How does a protein grip a surface that mixes acidic side chains, which prefer water or a positive partner, with leucines, which prefer to be covered? This site on a bacterial 2Fe-2S ferredoxin poses that problem along a helix beside a cysteine-rich loop. The binder is a nanobody. All structures and binding effects described here are computed, and none has been measured.

Target sequence: MAKVTYITPSGNEVVVEDAIGNLMEIAREYDVEGIEGACSGCCSCATCHVRVKAEWLDKTGRATEAEQDLIDLESGTDERSRLSCQIEMSDELDGLVVEVAPF

Starting binder: QVQLQESGGGLVQAGGSLRLSCAASGTTLRYLPVGWYRQAPGKERELVAGILSDDRTRYADSVKSRFTISRDNAKNTVYLQMNSLKPEDTAVYYCAAWEVSPPLRSYWGQGTQVTVSS

Here is the predicted structure of the unmutated complex.
């Protein structure tokens, strides 16, 4: 399928080769540090926040206004900030790299 | 049908206090991030305070230490306690909540006016 790399708050990389699902689901399956998914996928919290590397923004898209308003509940956000649950992996995103927001 | 209803606004003198309420029907706020925003005439809407699904809170620098956001799950209501009010706090205050399961959906109340006279 498609590969995604998470850069954790500690600076480690977690590489998922055949990623299926949204970035939060994938991160939970692979125990990615910093993405907890506070509920069974129905509640969001700041811990699902990632930053998309600049070269990927055109392919992932930017946060919608509604998503951005929610992201603004956290400090330190910018135009690369996304909720991981809102980005679905696809073949168009093969090689995607995201940074997990620091704790 | 999800509805958010703000209440508790009004006219108050500088230095005074108000408590805003955001009551929900059609959803349970306990599991949702909820935010209070405000918009003064001619200005952009700005975040005032937020409470996340795990009850962590965030405040705009301009209101920090004066405002407190809290949640009462038994009443399905989120509050904004506003103390030491200043004329620059005058605005329409809106509450918002998000259901984040894709696709993300936001819900907004109609707003409640807060006017702080000097």
């Amino acid at each position: 399928m498609a590969k995604v790399t998470y850069i954790t708050p500690s600076g480690n990389e977690v590489v998922v080769e055949d990623a299926i699902g949204n970035l939060m689901e994938i991160a939970r399956e692979y125990d990615v540090e910093g993405i907890e998914g506070a509920c069974s996928g129905c509640c969001s919290c700041a811990t699902c926040h990632v930053r998309v590397k600049a070269e990927w923004l055109d392919k992932t898209g930017r946060a919608t206004e509604a998503e951005q308003d929610l992201i603004d509940l956290e400090s330190g956000t910018d135009e690369r900030s996304r909720l991981s649950c809102q980005i679905e992996m696809s073949d168009e995103l093969d090689g995607l790299v995201v940074e997990v927001a620091p704790f | 049908q999800v509805q958010l209803q703000e209440s508790g606004g009004g006219l108050v003198q500088a230095g005074g206090s108000l408590r805003l309420s955001c009551a929900a029907s059609g959803t349970t706020l306990r599991y949702l991030p909820v935010g209070w925003y405000r918009q003064a005439p001619g200005k952009e809407r700005e975040l005032v305070a937020g409470i996340l699904s795990d009850d962590r809170t965030r405040y705009a620098d301009s209101v920090k230490s004066r405002f407190t956001i809290s949640r009462d799950n038994a009443k399905n209501t989120v509050y904004l306690q506003m103390n030491s009010l200043k004329p620059e706090d005058t605005a329409v205050y809106y509450c918002a909540a998000w259901e984040v399961s894709p696709p993300l959906r936001s819900y907004w109340g109609q707003g409640t006016q807060v006017t702080v006279s000097s």

Residues are numbered sequentially along each chain, without an antibody scheme. Every change is made to the binder and judged against the baseline, the best design so far.

Binder W98, in CDR3, hydrogen-bonds to the backbone of target A66 and rests against target D69 and L70. Does W98F strengthen the binder's hold on the target?

Result: No, predicted binding stays roughly where it was, and the baseline stands. Phenylalanine lacks the indole NH and loses the hydrogen bond, but still covers target D69 and L70. That bond appears dispensable, though new contacts elsewhere may compensate.

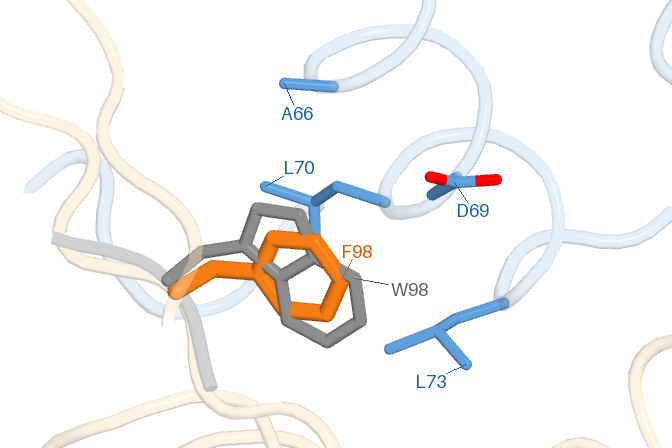
W98F is shown with the old side chain in gray, the new one in orange, and target A66, D69, L70 and L73 in blue. Only one of the repeated predictions is pictured each time, with dashes for its possible hydrogen bonds; the discussion ignores those that don't recur across predictions.

Binder Y31 lies against target C43, while binder S101 hydrogen-bonds to the backbone of target G41. In what direction, if any, would Y31F with S101T move binding?

Result: In neither direction; predicted binding stays put, and neither change is kept. Binder F31 makes a backbone hydrogen bond to target S44, while T101 only grazes target C43. The gains and losses along this loop may balance.

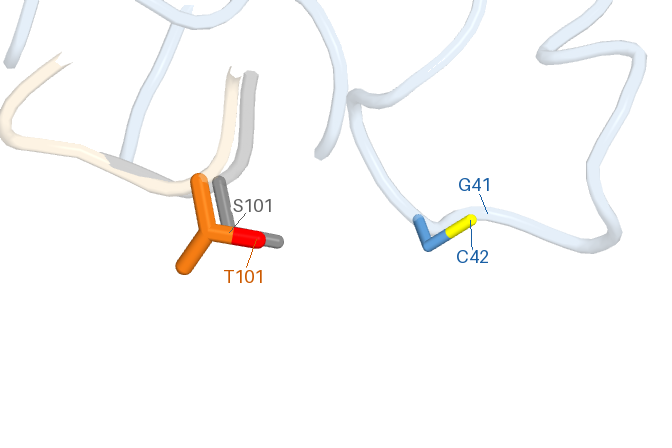
S101T is shown with target G41 and C42.

Binder L104 sits against target A66, E67 and Q86, and its backbone hydrogen-bonds to that glutamine. Binder D54 has no lasting target contact. Is binding lower or higher after D54L with L104R?

Result: Far lower in the prediction, so the pair is discarded. No reliable bound arrangement emerges, leaving no new contacts to interpret. A long, charged arginine may fit poorly in the leucine's place, but D54L could also be responsible.

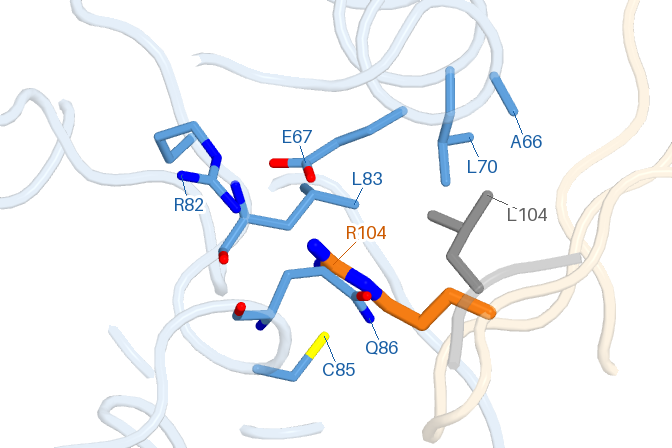
L104R is laid onto the baseline pose, with target A66, E67, L70 and Q86.

Binder Y31 leans on target C43, and binder R56 just brushes target A46 and T47. True or false: relative to the baseline, Y31L with R56Y would favor binding?

Result: False; binding is predicted to be unaffected, and the baseline stays. Binder L31 skims target S44, and Y56 finds no steady partner. Neither original side chain seems essential in this setting.

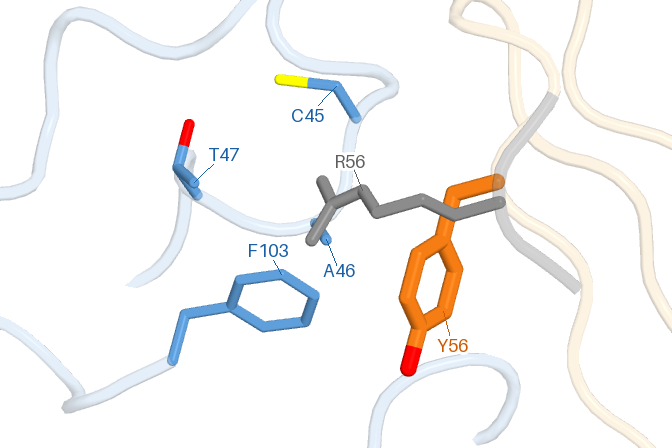
R56Y is shown with target C45, A46, T47 and F103.

In CDR2, binder R58 hydrogen-bonds to the backbone of target L73 and lies along target E74 and S75. How would you describe the impact of R58Y on binding?

Result: Negligible, by prediction, so it is not adopted. The tyrosine rests on target L73 without the hydrogen bond, while binder R56 gains a salt bridge to target E74. The neighboring arginine may make up for what is lost.

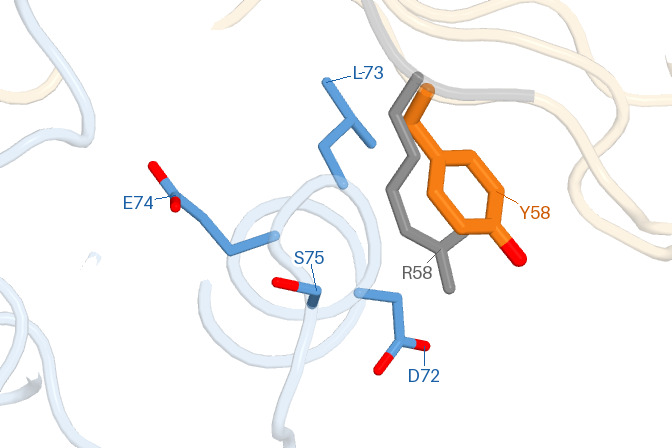
R58Y is shown with target D72, L73, E74 and S75.

Binder R56 lightly meets target A46 and T47, whereas binder L104 nestles against target A66, E67 and Q86. Does R56M with L104G strengthen the binder's hold?

Result: No, predicted binding gets much weaker, and both changes are dropped. The binder cannot be placed on the target with any certainty. Glycine removes the side chain at 104 and loosens the backbone, a plausible cause, although its effect is not separated from that of R56M.

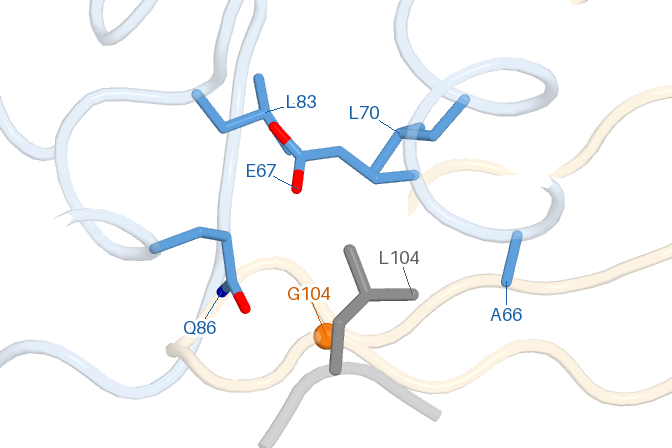
L104G is laid onto the baseline pose, with target A66, E67, L70, L83 and Q86.

Binder W98 contacts target A66, D69 and L70, close to where binder L104 meets target A66, E67 and Q86. In what direction, if any, would W98F with L104V move binding?

Result: Upward in the prediction, and this design becomes the baseline. V104 keeps the leucine's contacts and adds target L70, while F98 covers target D69, L70 and L73. Binder V100 also gains contact with target C43 and L70. Because W98F alone makes little difference, the valine probably supplies the gain, by itself or together with F98. Its compact, branched shape may seat CDR3 better against the helix.

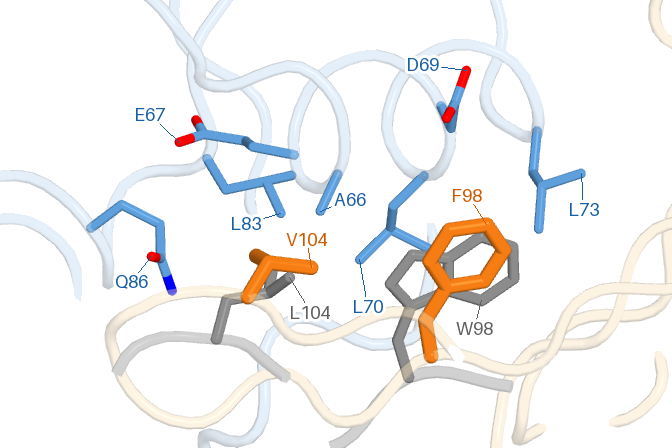
L104V and W98F are shown with target A66, E67, D69, L70, L73 and Q86.

Binder P33 touches target S44 and L70. Binder V104 fits against target A66, E67, L70 and Q86, with a backbone hydrogen bond to the last. Is binding lower or higher after P33G with V104P?

Result: Lower, as modelled, so the baseline is unchanged. Both new residues make only glancing contacts, and binder Y37 and R45 lose their hydrogen bond and salt bridge to target D69. Proline has no backbone NH, which may explain the missing bond to target Q86, while glycine offers little surface. Either change could contribute.

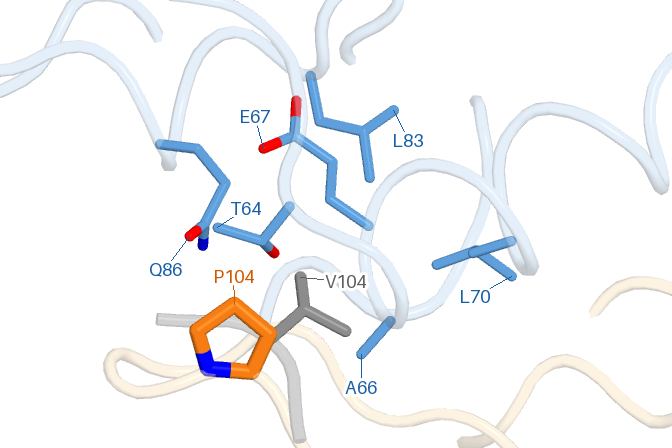
V104P is shown with target T64, A66, E67, L70 and Q86.

Binder S53 is hydrogen-bonded to target S44 through both backbone and side chain, while binder S101 only just reaches target Q86. True or false: S53I with S101L would favor binding over the baseline?

Result: False; computed binding is about the same, and neither is retained. I53 exchanges the hydrogen bonds for close contact with target C39, S44 and C45. The backbone of L101 bonds to target Q86 as binder V100 lets go of it. These look like even trades.

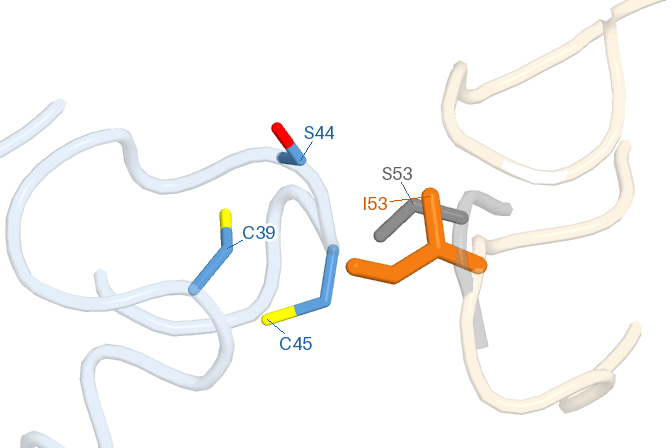
S53I is shown with target C39, S44 and C45.

Binder L52 rests on target L73, and binder P102 grazes target C85 and Q86. How would you describe the impact of L52F with P102R on binding?

Result: Positive, by prediction, and both enter the baseline. F52 spans target C45, A46 and L73, while R102 forms a salt bridge with target E88. Binder R56 also engages target E74 and the backbone of target C45. Wider coverage and added positive charge both plausibly suit this acidic site, but the credit cannot be divided.

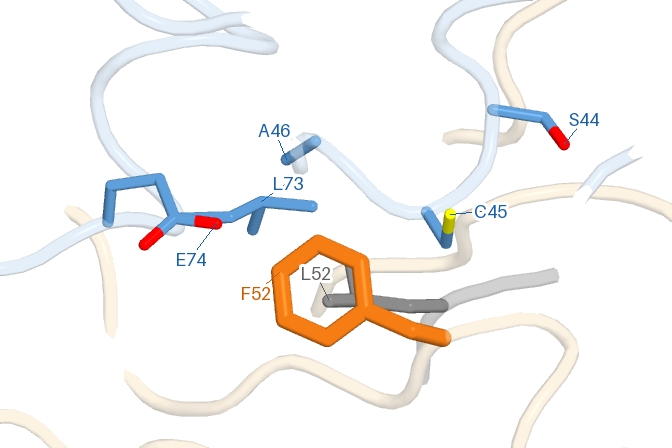
L52F is shown with target S44, C45, A46, L73 and E74.

Binder F98 now lies against target D69 and L70, and the backbone of binder S101 bonds to target Q86. Does F98N with S101N strengthen the binder's hold?

Result: No, predicted binding gets far weaker, and the pair is rejected. N101 preserves the backbone bond, but N98 retains only target L70. Putting a small polar amide in place of a ring, beside a leucine, is the likelier cause, though S101N is not tested alone.

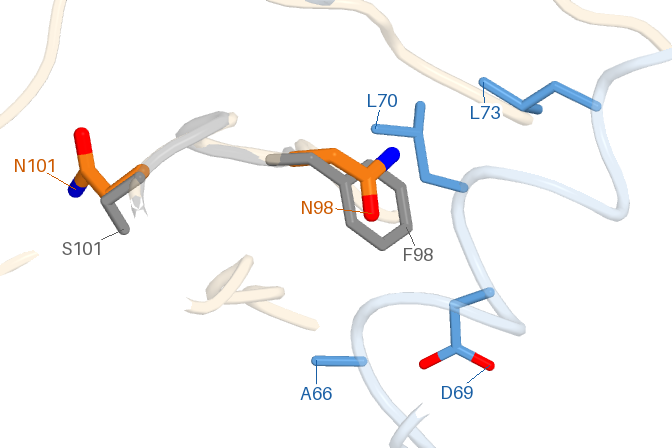
F98N and S101N are shown with target A66, D69, L70 and L73.

Binder R58 bonds to the backbones of target L73 and E74 and lies along target E74 and S75. Binder P103 has only faint contact with target Q86. In what direction, if any, would R58T with P103G move binding?

Result: Neither way; modelled binding holds level, and the baseline remains. T58 keeps the bond to target L73, and G103 stays marginal. Binder V104 loses its backbone bond to target Q86, suggesting that this bond is not indispensable.

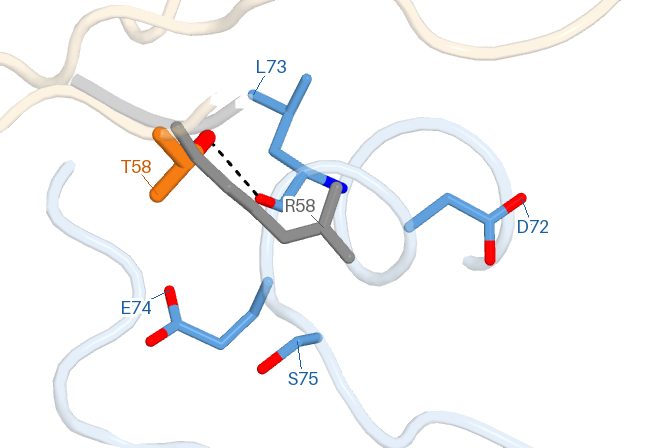
R58T is shown with target D72, L73, E74 and S75.

The ring of binder F52 reaches target C45, A46 and L73. Is binding lower or higher after F52M?

Result: Neither; the prediction is essentially the same, so F52 stays. Methionine touches target L73 and E74, binder F98 picks up target L73, and binder R56 loses its salt bridge. A flexible hydrophobic side chain apparently serves about as well as a ring here.

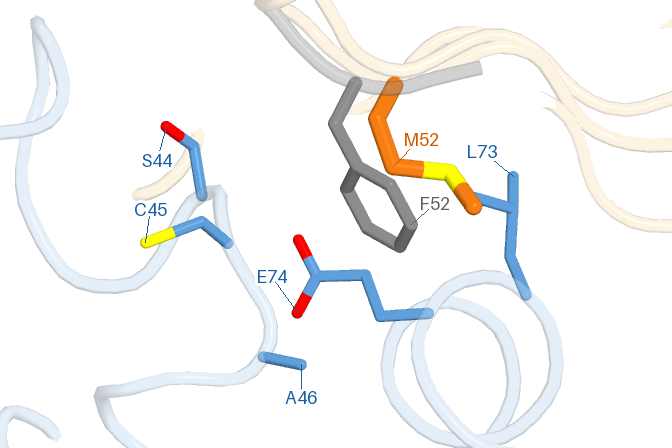
F52M is shown with target C45, A46, L73 and E74.

Binder V104 contacts target A66, E67, L70 and Q86, and its backbone bonds to the glutamine. True or false: relative to the baseline, restoring the starting residue with V104L would favor binding?

Result: False; it is predicted to disfavor binding, and valine is kept. Leucine holds only target A66 and E67, and binder R56 loses its bonds to target C45 and E74. This design isolates position 104. Since both residues are hydrophobic, shape probably decides the matter, with the longer leucine fitting less snugly.

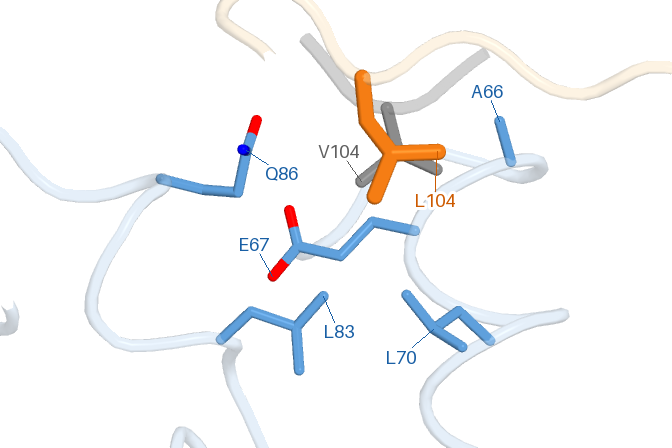
V104L is shown with target A66, E67, L70, L83 and Q86.

Binder R58 stretches along target E74 and S75, bonding to the backbones of target L73 and E74. How would you describe the impact of R58N on binding?

Result: Positive, as computed, and N58 joins the baseline. It keeps just the bond to the backbone of target L73, while binder F98 gains contact with that leucine. The contacts do not fully explain the gain: threonine makes the same bond without a benefit, albeit alongside P103G.

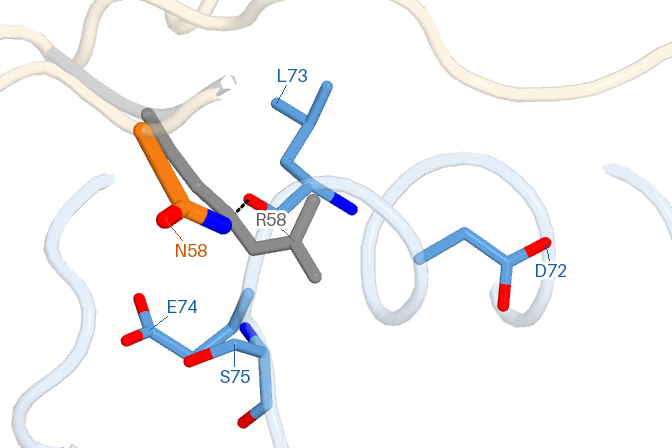
R58N is shown with target D72, L73, E74 and S75.

Binder F98 covers target D69, L70 and L73, while binder V104 meets target A66, E67, L70 and Q86. Does F98M with V104Q strengthen the binder's hold?

Result: No, predicted binding gets much weaker, and neither change is kept. M98 still meets target D69 and L70, but Q104 merely brushes target A66. The binder shifts, and its P33 loses target S44 and L70. The longer, polar glutamine probably fits poorly, although losing the ring may also matter.

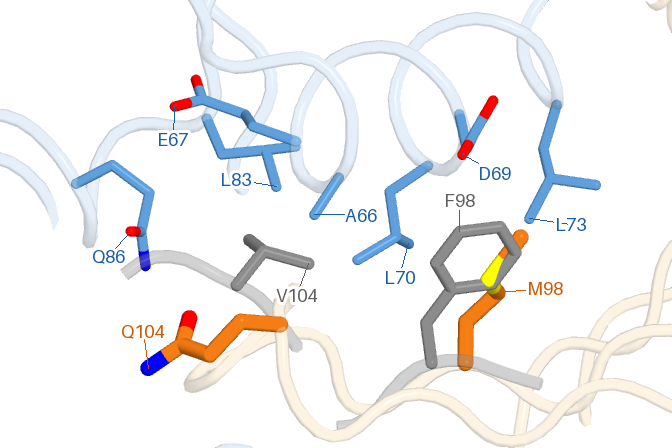
F98M and V104Q are shown with target A66, E67, D69, L70, L73 and Q86.

The best design overall carries L52F, R58N, W98F, P102R and L104V. It is predicted to bind far better than the starting binder, and its interface is modelled with confidence.

Final binder: QVQLQESGGGLVQAGGSLRLSCAASGTTLRYLPVGWYRQAPGKERELVAGIFSDDRTNYADSVKSRFTISRDNAKNTVYLQMNSLKPEDTAVYYCAAFEVSRPVRSYWGQGTQVTVSS

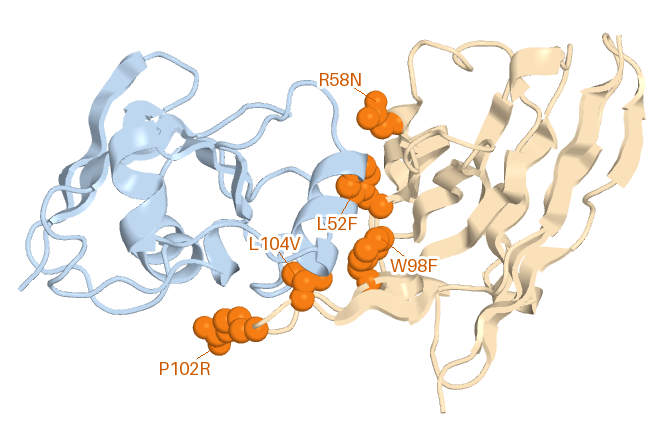
The whole final complex is shown with the target in pale blue, the binder in pale orange, and side chains that differ from the start as orange spheres.

For this target, the predictions favor a binder that covers the helical leucines, target L70 and L73, with well-fitted hydrophobic groups. That means a compact valine at binder position 104, an aromatic ring at 98, and phenylalanine or methionine at 52, supported by binder P33, Y37 and L47. At binder position 58 they favor asparagine, which bonds to the target backbone.

Around this center, the favored design answers acids with arginines. Binder R45 pairs with target E65 and D69, and binder R56 with target E74. Binder R102 pairs with target E25 in the final complex but with target E88 earlier, so its partner is less certain. Binder S53 and V100 meet the cysteine-rich loop, and the CDR3 backbone bonds to target Q86.

The predictions argue against leucine at binder position 104. They also caution against arginine, glycine, proline or glutamine there, and against giving up the ring at 98, although each of those warnings comes from a design with a second change.